Student: A phenylalanine at the end of a target helix sits amid several antibody side chains. The target is a helix-turn-helix transcriptional regulator from Bacillota: MKPRTWLKDYRSHFNYTQNDMAELLGIAVTTYASYEQGHRTPKVSSAKRYAQKMNINWSYFFTDDVRISYHNNKKEVTA

The starting antibody Fv is: VH: QVQLQESGPGLVAPSQSLSITCTVSGFSLTQYIINWVRQPPGKGLEWLGMINQFGRTSYNSALKSRLSISKDNSKSQVFLKMNSLHTDDTARYYCARLDLFYFEYWGQGTTLTVSS VL: DIVLTQSPASLSASVGETVTITCRASGNIYKILAWYQQKQGKSPQLLVYSASNLADGVPSRFSGSGSGTQYSLKINSLQPEDFGSYYCQHLSSPITTFGGGTKLEIK

The two are predicted to dock like this:
Amino acid sequence: MKPRTWLKDYRSHFNYTQNDMAELLGIAVTTYASYEQGHRTPKVSSAKRYAQKMNINWSYFFTDDVRISYHNNKKEVTA
Amino acid sequence: QVQLQESGPGLVAPSQSLSITCTVSGFSLTQYIINWVRQPPGKGLEWLGMINQFGRTSYNSALKSRLSISKDNSKSQVFLKMNSLHTDDTARYYCARLDLFYFEYWGQGTTLTVSS
Amino acid sequence: DIVLTQSPASLSASVGETVTITCRASGNIYKILAWYQQKQGKSPQLLVYSASNLADGVPSRFSGSGSGTQYSLKINSLQPEDFGSYYCQHLSSPITTFGGGTKLEIK
């Protein structure tokens, strides 16, 4: 699997390390690093949770050559 | 309610140092990124820097050598420090909360005048 | 670093007119662009985020558009409360940049 460079691009907007991303997503840093490197792919249910926290389309975890479109879910995600 | 409020010394002499405090309420600094923006009288907005949830900072490259941003999560306070003040540093200083990539919540700002 | 070039720097218009303010980025910003309104003596207020989404409470006479390096804010049927300054803003890695501003004055 190709590295998910869009994940690195995302976290760089906020000066986050891989450890910071792991903490934000509630996962181990080794798990996050494997997602970023493309060695592992999250389950769909997990990808949806991560994407909600990141305000992105969850399908990006399953797509090669992603060009991210960012969106704001803050109003619709209050539950 | 989400609120941010800046407080600072108002008037400072050139070559001295500035310290401005942003006090926040209605949210935790462990969950949000705070940015500093200033506006000289009659001029545009200038980004100064930010501090993220984990205490990591980024600064405007033109001002980086003189700026320091820190925070105390337990006091809900973010601090902007600026050394070696010039009269050109006269401005209104704002703190703002970053939501995604944008600033929905701003403090009312505090005016700093740098004058002998 | 991305530079935002905003035009015009100032604009005079009458109530009821339609105006367009532009923001050009020095590179592709992927619609990561906001517009702010600042009335004299007040803090900036978010109008548009992600290039085209209206913030809560913003009248529908405001609209944002654009992609790539070219972005616009359009104000239809100007009202007296619309006069003030307008700024575009982008965040990239993790540097925030504002446009130089557009001062909208009543004619």

How should I read the site?

Tutor: That phenylalanine is F14, between H13 and a loop running through N15 and Y16. Antibody positions carry HC or LC for heavy or light chain, numbered sequentially along each; unprefixed residues are the target's. Every structure and outcome here is a computed prediction, with no assay behind it. Each mutant is compared with the baseline, the best design so far.

Student: HC L98, in CDR-H3, rests against F14. Briefly: L to F at position 98, and predicted binding?

Tutor: The swap impairs it. The ring finds no steady contact, and LC P94 loses H13 and F14. The extra bulk probably disturbs their fit.

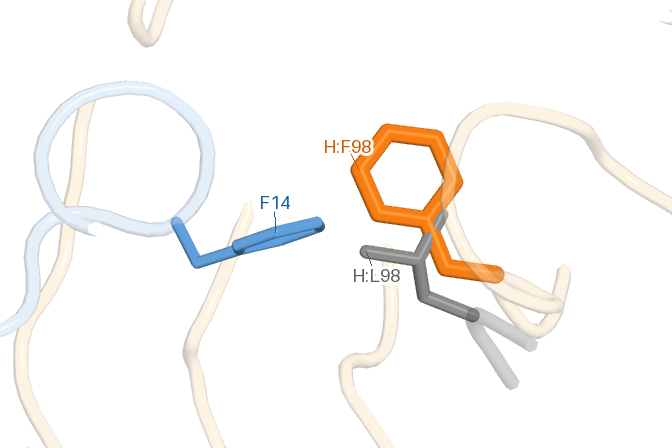
HC L to F at position 98 near F14, with the old side chain gray, the new orange and the target blue. These views use one predicted model apiece and draw its polar contacts as dashes; only those that persist from model to model count as bonds in the text.

Student: HC F54 lies against Y16, D20, E23 and L24; LC Y30 hydrogen-bonds to R67; LC L91 grazes H13 and F14. Would HC F to Y at position 54, with LC Y to E at 30 and L to H at 91, be worth keeping?

Tutor: No, predicted binding declines sharply. No reliable complex emerges, so the contacts cannot identify a culprit.

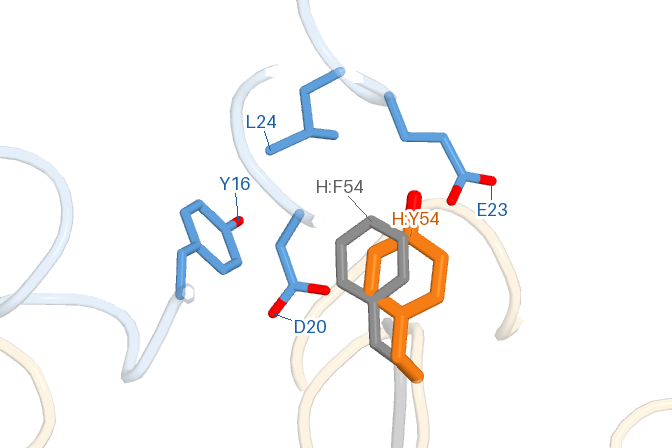
HC F to Y at position 54, overlaid on the baseline pose near Y16, D20, E23 and L24.

Student: HC I33 touches F14 and Y16, and LC D56 pairs with K75. Is binding diminished by HC I to W at position 33, HC F to K at 54 and LC D to W at 56?

Tutor: Yes, greatly, in the prediction, and the docking is uncertain. Crowding at F14 or losing the ring against Y16 could each contribute.

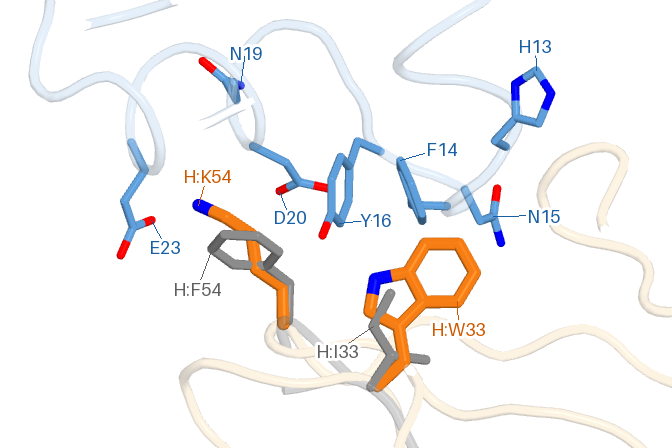
HC I to W at position 33 and F to K at 54, overlaid on the baseline pose near F14, Y16 and D20.

Student: HC N52, in CDR-H2, hydrogen-bonds to the backbone of F14 and N15 and touches Y16. What happens to binding with N to Y at position 52?

Tutor: It likely goes far down, with no dependable placement. Tyrosine presumably cannot fit where the small amide meets the backbone.

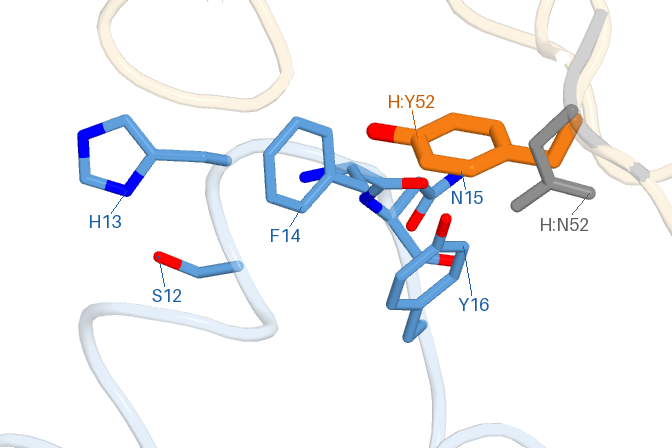
HC N to Y at position 52, overlaid on the baseline pose near F14, N15 and Y16.

Student: LC Y49, in the framework, leans on N72. Pick the word for Y to T at position 49: stronger or weaker?

Tutor: Neither; predicted binding is about equal. That contact goes, as does the LC D56 salt bridge to K75, suggesting both are dispensable.

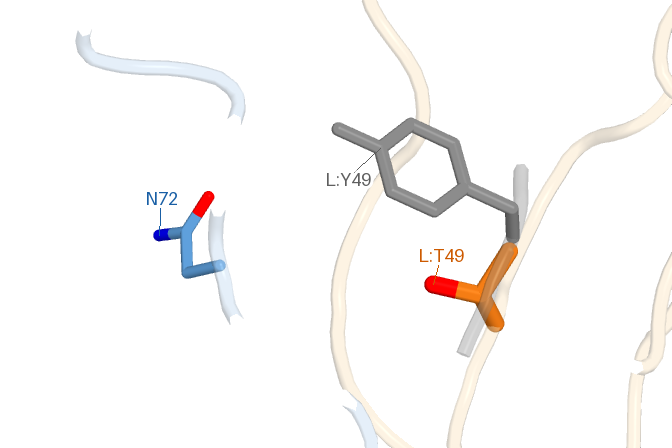
LC Y to T at position 49, beside N72.

Student: LC P94, in CDR-L3, sits against H13, F14 and N15. Briefly: P to A at position 94?

Tutor: It improves predicted binding and becomes the baseline. LC A94 keeps N15 and forms backbone-to-backbone hydrogen bonds with S12 and H13, while the LC S93 backbone also bonds to H13. Proline lacks a backbone NH, so supplying one and relaxing the loop plausibly explains the gain.

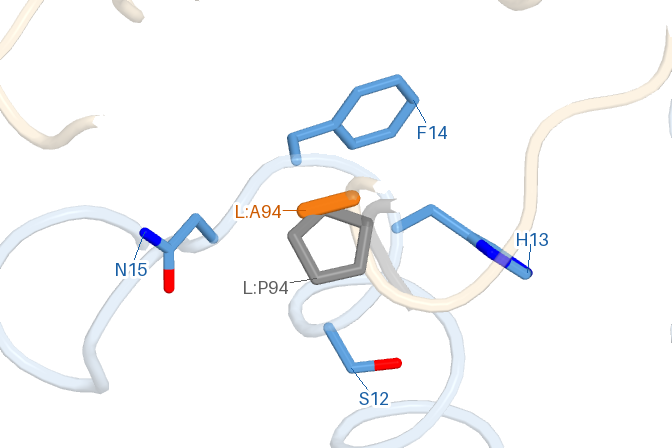
LC P to A at position 94, beside S12, H13, F14 and N15.

Student: HC Y105, in CDR-H3, has no lasting target contact. Would Y to L at position 105 be worth adopting?

Tutor: Not especially; computed binding barely changes. Leucine stays off the target too.

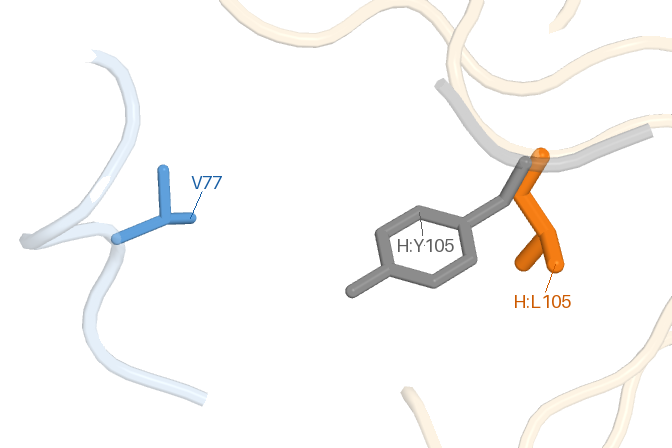
HC Y to L at position 105, with V77 shown.

Student: LC D56, in CDR-L2, now only brushes K75. Is binding diminished by D to N at position 56?

Tutor: No, it is predicted to stay about level. Asparagine makes no steady contact, so the charge seems to matter little.

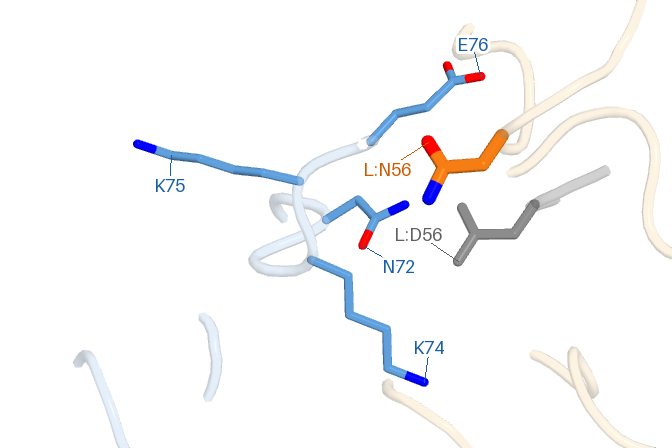
LC D to N at position 56, near N72, K74, K75 and E76.

Student: HC L100 touches N55, HC F101 covers H13, F14 and Y70, and LC S93 bonds to H13. What happens with HC L to F at position 100, HC F to S at 101 and LC S to N at 93?

Tutor: Binding likely goes up, and all three enter the baseline. HC F100 spans N55, Y70 and K74, its backbone bonding to H13. HC S101 also hydrogen-bonds to H13, while LC N93 only skims S12 and H13. Shifting the ring may combine broad packing with polar pairing, but no swap can be credited alone.

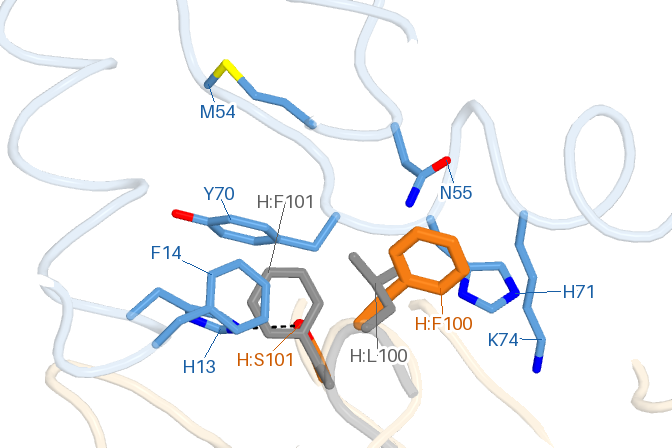
HC L to F at position 100 and F to S at 101, among H13, F14, N55 and Y70.

Student: HC R56 touches T17 and salt-bridges to D20. Take HC R to G at position 56, and undo those two HC swaps with F to L at 100 and S to F at 101. Stronger or weaker?

Tutor: About equal, by prediction, so the baseline stays. The salt bridge vanishes, HC F101 regains H13, F14 and Y70, and LC N93 bonds to S12 and H13. The bridge looks optional in this combination, though gains may mask losses.

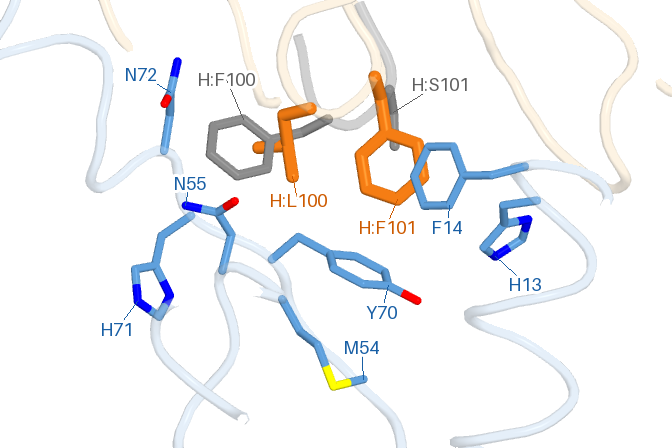
HC F to L at position 100 and S to F at 101, near H13, F14, N55 and Y70.

Student: HC I33 contacts F14, HC F54 contacts Y16, D20 and E23, and LC I32 contacts Y70. Briefly: HC I to S at position 33, HC F to G at 54 and LC I to D at 32?

Tutor: They severely impair predicted binding, leaving no credible pose. Three hydrophobic partners of target rings disappear together, which may be too much.

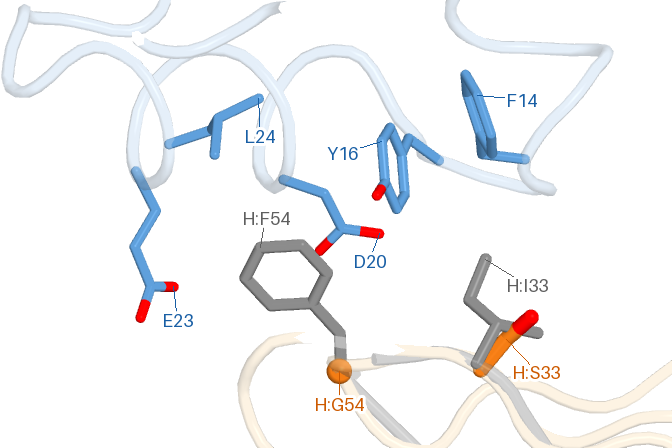
HC I to S at position 33 and F to G at 54, overlaid on the baseline pose near F14, Y16, D20 and E23.

Student: HC E104, in CDR-H3, salt-bridges to K74. Would E to V at position 104 be worth keeping?

Tutor: Yes, predicted binding improves, giving a new baseline. Valine makes no steady contact, but HC S101 trades its H13 bond for the Y70 backbone, HC Y102 bonds to the N72 backbone, and LC S50 bonds to H71. Releasing K74 may let that target loop settle against the antibody.

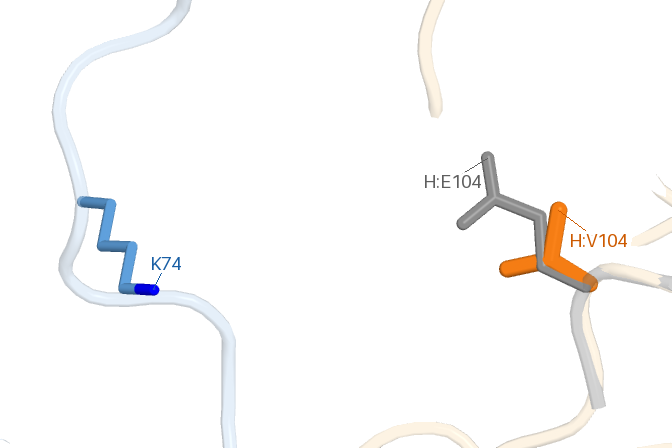
HC E to V at position 104, with K74 shown.

Student: LC A94 pairs with the S12 and H13 backbone and touches N15. Is binding diminished by A to S at position 94?

Tutor: No, it is essentially undiminished in the model. Serine keeps those contacts, fitting the idea that the backbone does the work. Alanine stays.

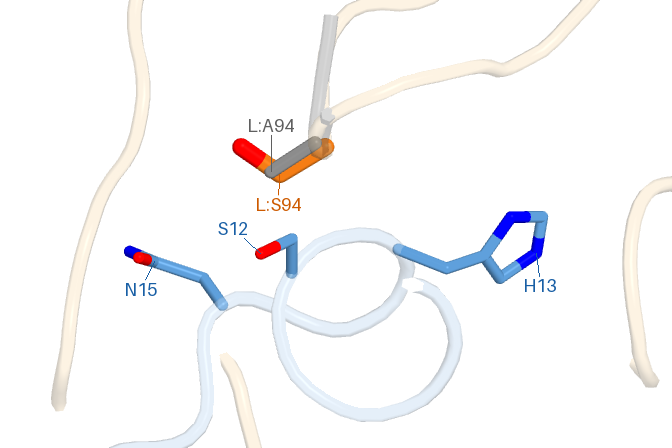
LC A to S at position 94, beside S12, H13 and N15.

Student: LC Y49 and LC S50 meet H71, and LC L91 meets H13. What happens with LC Y to Q at position 49, S to Y at 50 and L to I at 91?

Tutor: Binding likely stays put, as does the baseline. LC Q49 makes only glancing contact, LC Y50 lies against S69 and H71, and LC I91 keeps H13. New packing may offset the lost H71 hydrogen bond.

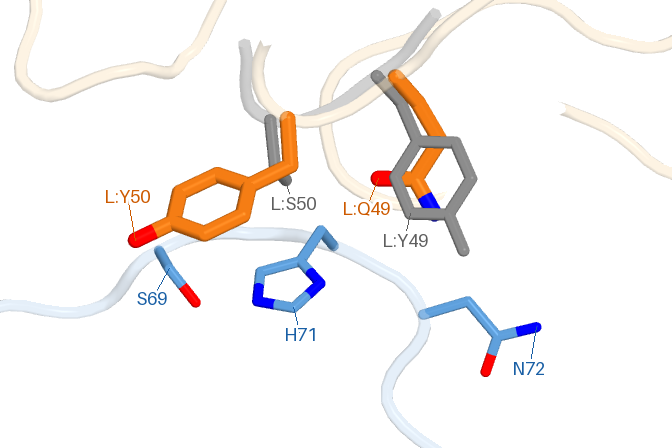
LC Y to Q at position 49 and S to Y at 50, near S69, H71 and N72.

Student: HC F100 now covers N55, Y70, H71 and N72, with its backbone bonded to H13. F to K at position 100: stronger or weaker?

Tutor: Weaker, as modelled. Lysine keeps N55 and Y70 and salt-bridges to E76, but its H13 bond goes, along with the CDR-H3 bonds to the Y70 and N72 backbone. An exposed charge pair apparently cannot replace the hydrophobic fit.

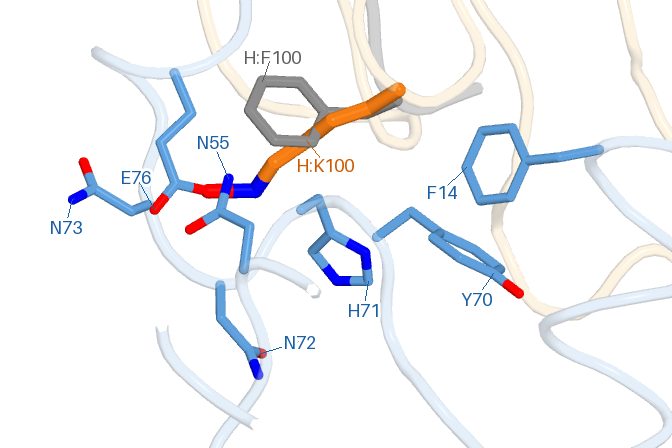
HC F to K at position 100, near N55, Y70, H71, N72 and E76.

Student: HC N52 still holds the F14 and N15 backbone. Briefly: N to H at position 52?

Tutor: It greatly impairs predicted binding. Histidine bonds to the N15 backbone and D20 but misses F14, and HC F100 loses H13 and Y70. As with tyrosine, a ring seems too large here.

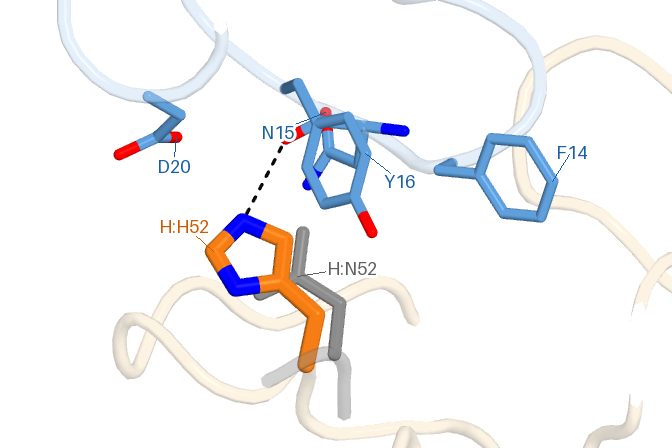
HC N to H at position 52, among F14, N15, Y16 and D20.

Student: HC S58 grazes N15, LC D56 has no steady partner, and LC N93 skims S12 and H13. Would HC S to Y at position 58, LC D to N at 56 and LC N to S at 93 be worth adopting?

Tutor: No, computed binding declines steeply. HC Y58 bonds to the N15 backbone, LC S93 to the H13 backbone, and LC N56 brushes E76 and T78, yet CDR-H3 loses contacts along Y70 to N72. The LC residues were tolerated earlier, so the tyrosine is a suspect, though unproven.

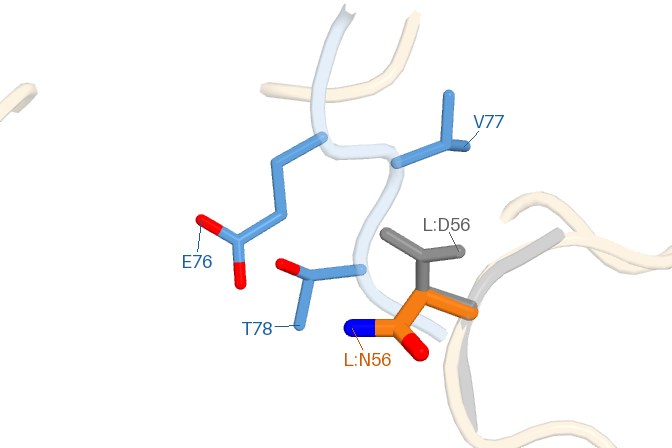
LC D to N at position 56 near E76, V77 and T78, with the old binder overlaid on the new pose.

Student: HC R56 still touches T17 and pairs with D20. Is binding diminished by R to Y at position 56?

Tutor: Yes, heavily, by prediction, with no trustworthy pose. Glycine was tolerated alongside other swaps, so an ill-fitting ring may matter more than the lost charge.

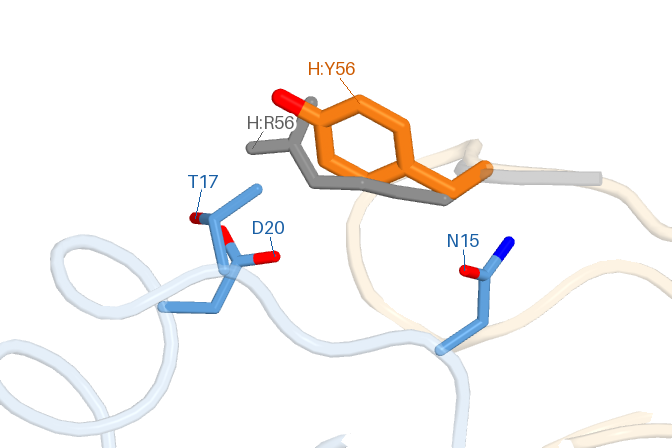
HC R to Y at position 56, near N15, T17 and D20.

Student: Which design comes out best overall?

Tutor: The one carrying HC F100, S101 and V104 with LC N93 and A94. Its modelled interface is confident, and its predicted binding is far better than the start's: VH: QVQLQESGPGLVAPSQSLSITCTVSGFSLTQYIINWVRQPPGKGLEWLGMINQFGRTSYNSALKSRLSISKDNSKSQVFLKMNSLHTDDTARYYCARLDFSYFVYWGQGTTLTVSS VL: DIVLTQSPASLSASVGETVTITCRASGNIYKILAWYQQKQGKSPQLLVYSASNLADGVPSRFSGSGSGTQYSLKINSLQPEDFGSYYCQHLSNAITTFGGGTKLEIK

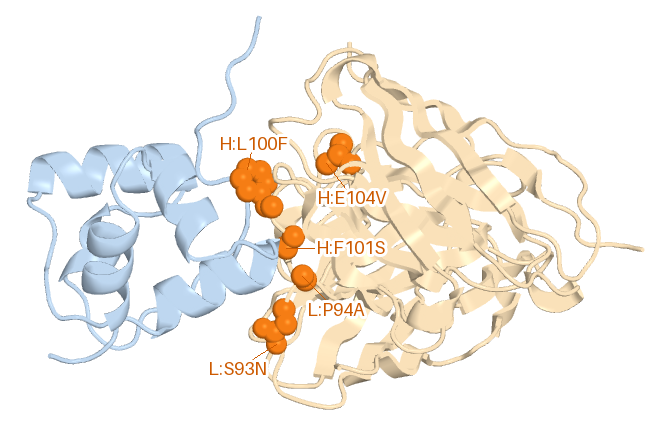
The final complex, with the target pale blue, the binder pale orange and the changed side chains as orange spheres.

Student: So what does this target want?

Tutor: The predictions favor close pairing with the backbone from S12 to N15, through asparagine at HC 52 and a small residue, alanine or serine, at LC 94. They favor aliphatic side chains at HC 33 and 98 against F14. HC F54 against Y16 and LC I32 against Y70 look worth retaining, though neither was swapped alone.

Along Y70 to N72, they favor a hydrophobic HC 100, phenylalanine in the best design, with serine at HC 101 and valine rather than glutamate at HC 104. Salt bridges toward K74, K75 and E76 appear to add little. Avoid proline at LC 94, lysine at HC 100, and rings at HC 52, 56, 98 and possibly 58.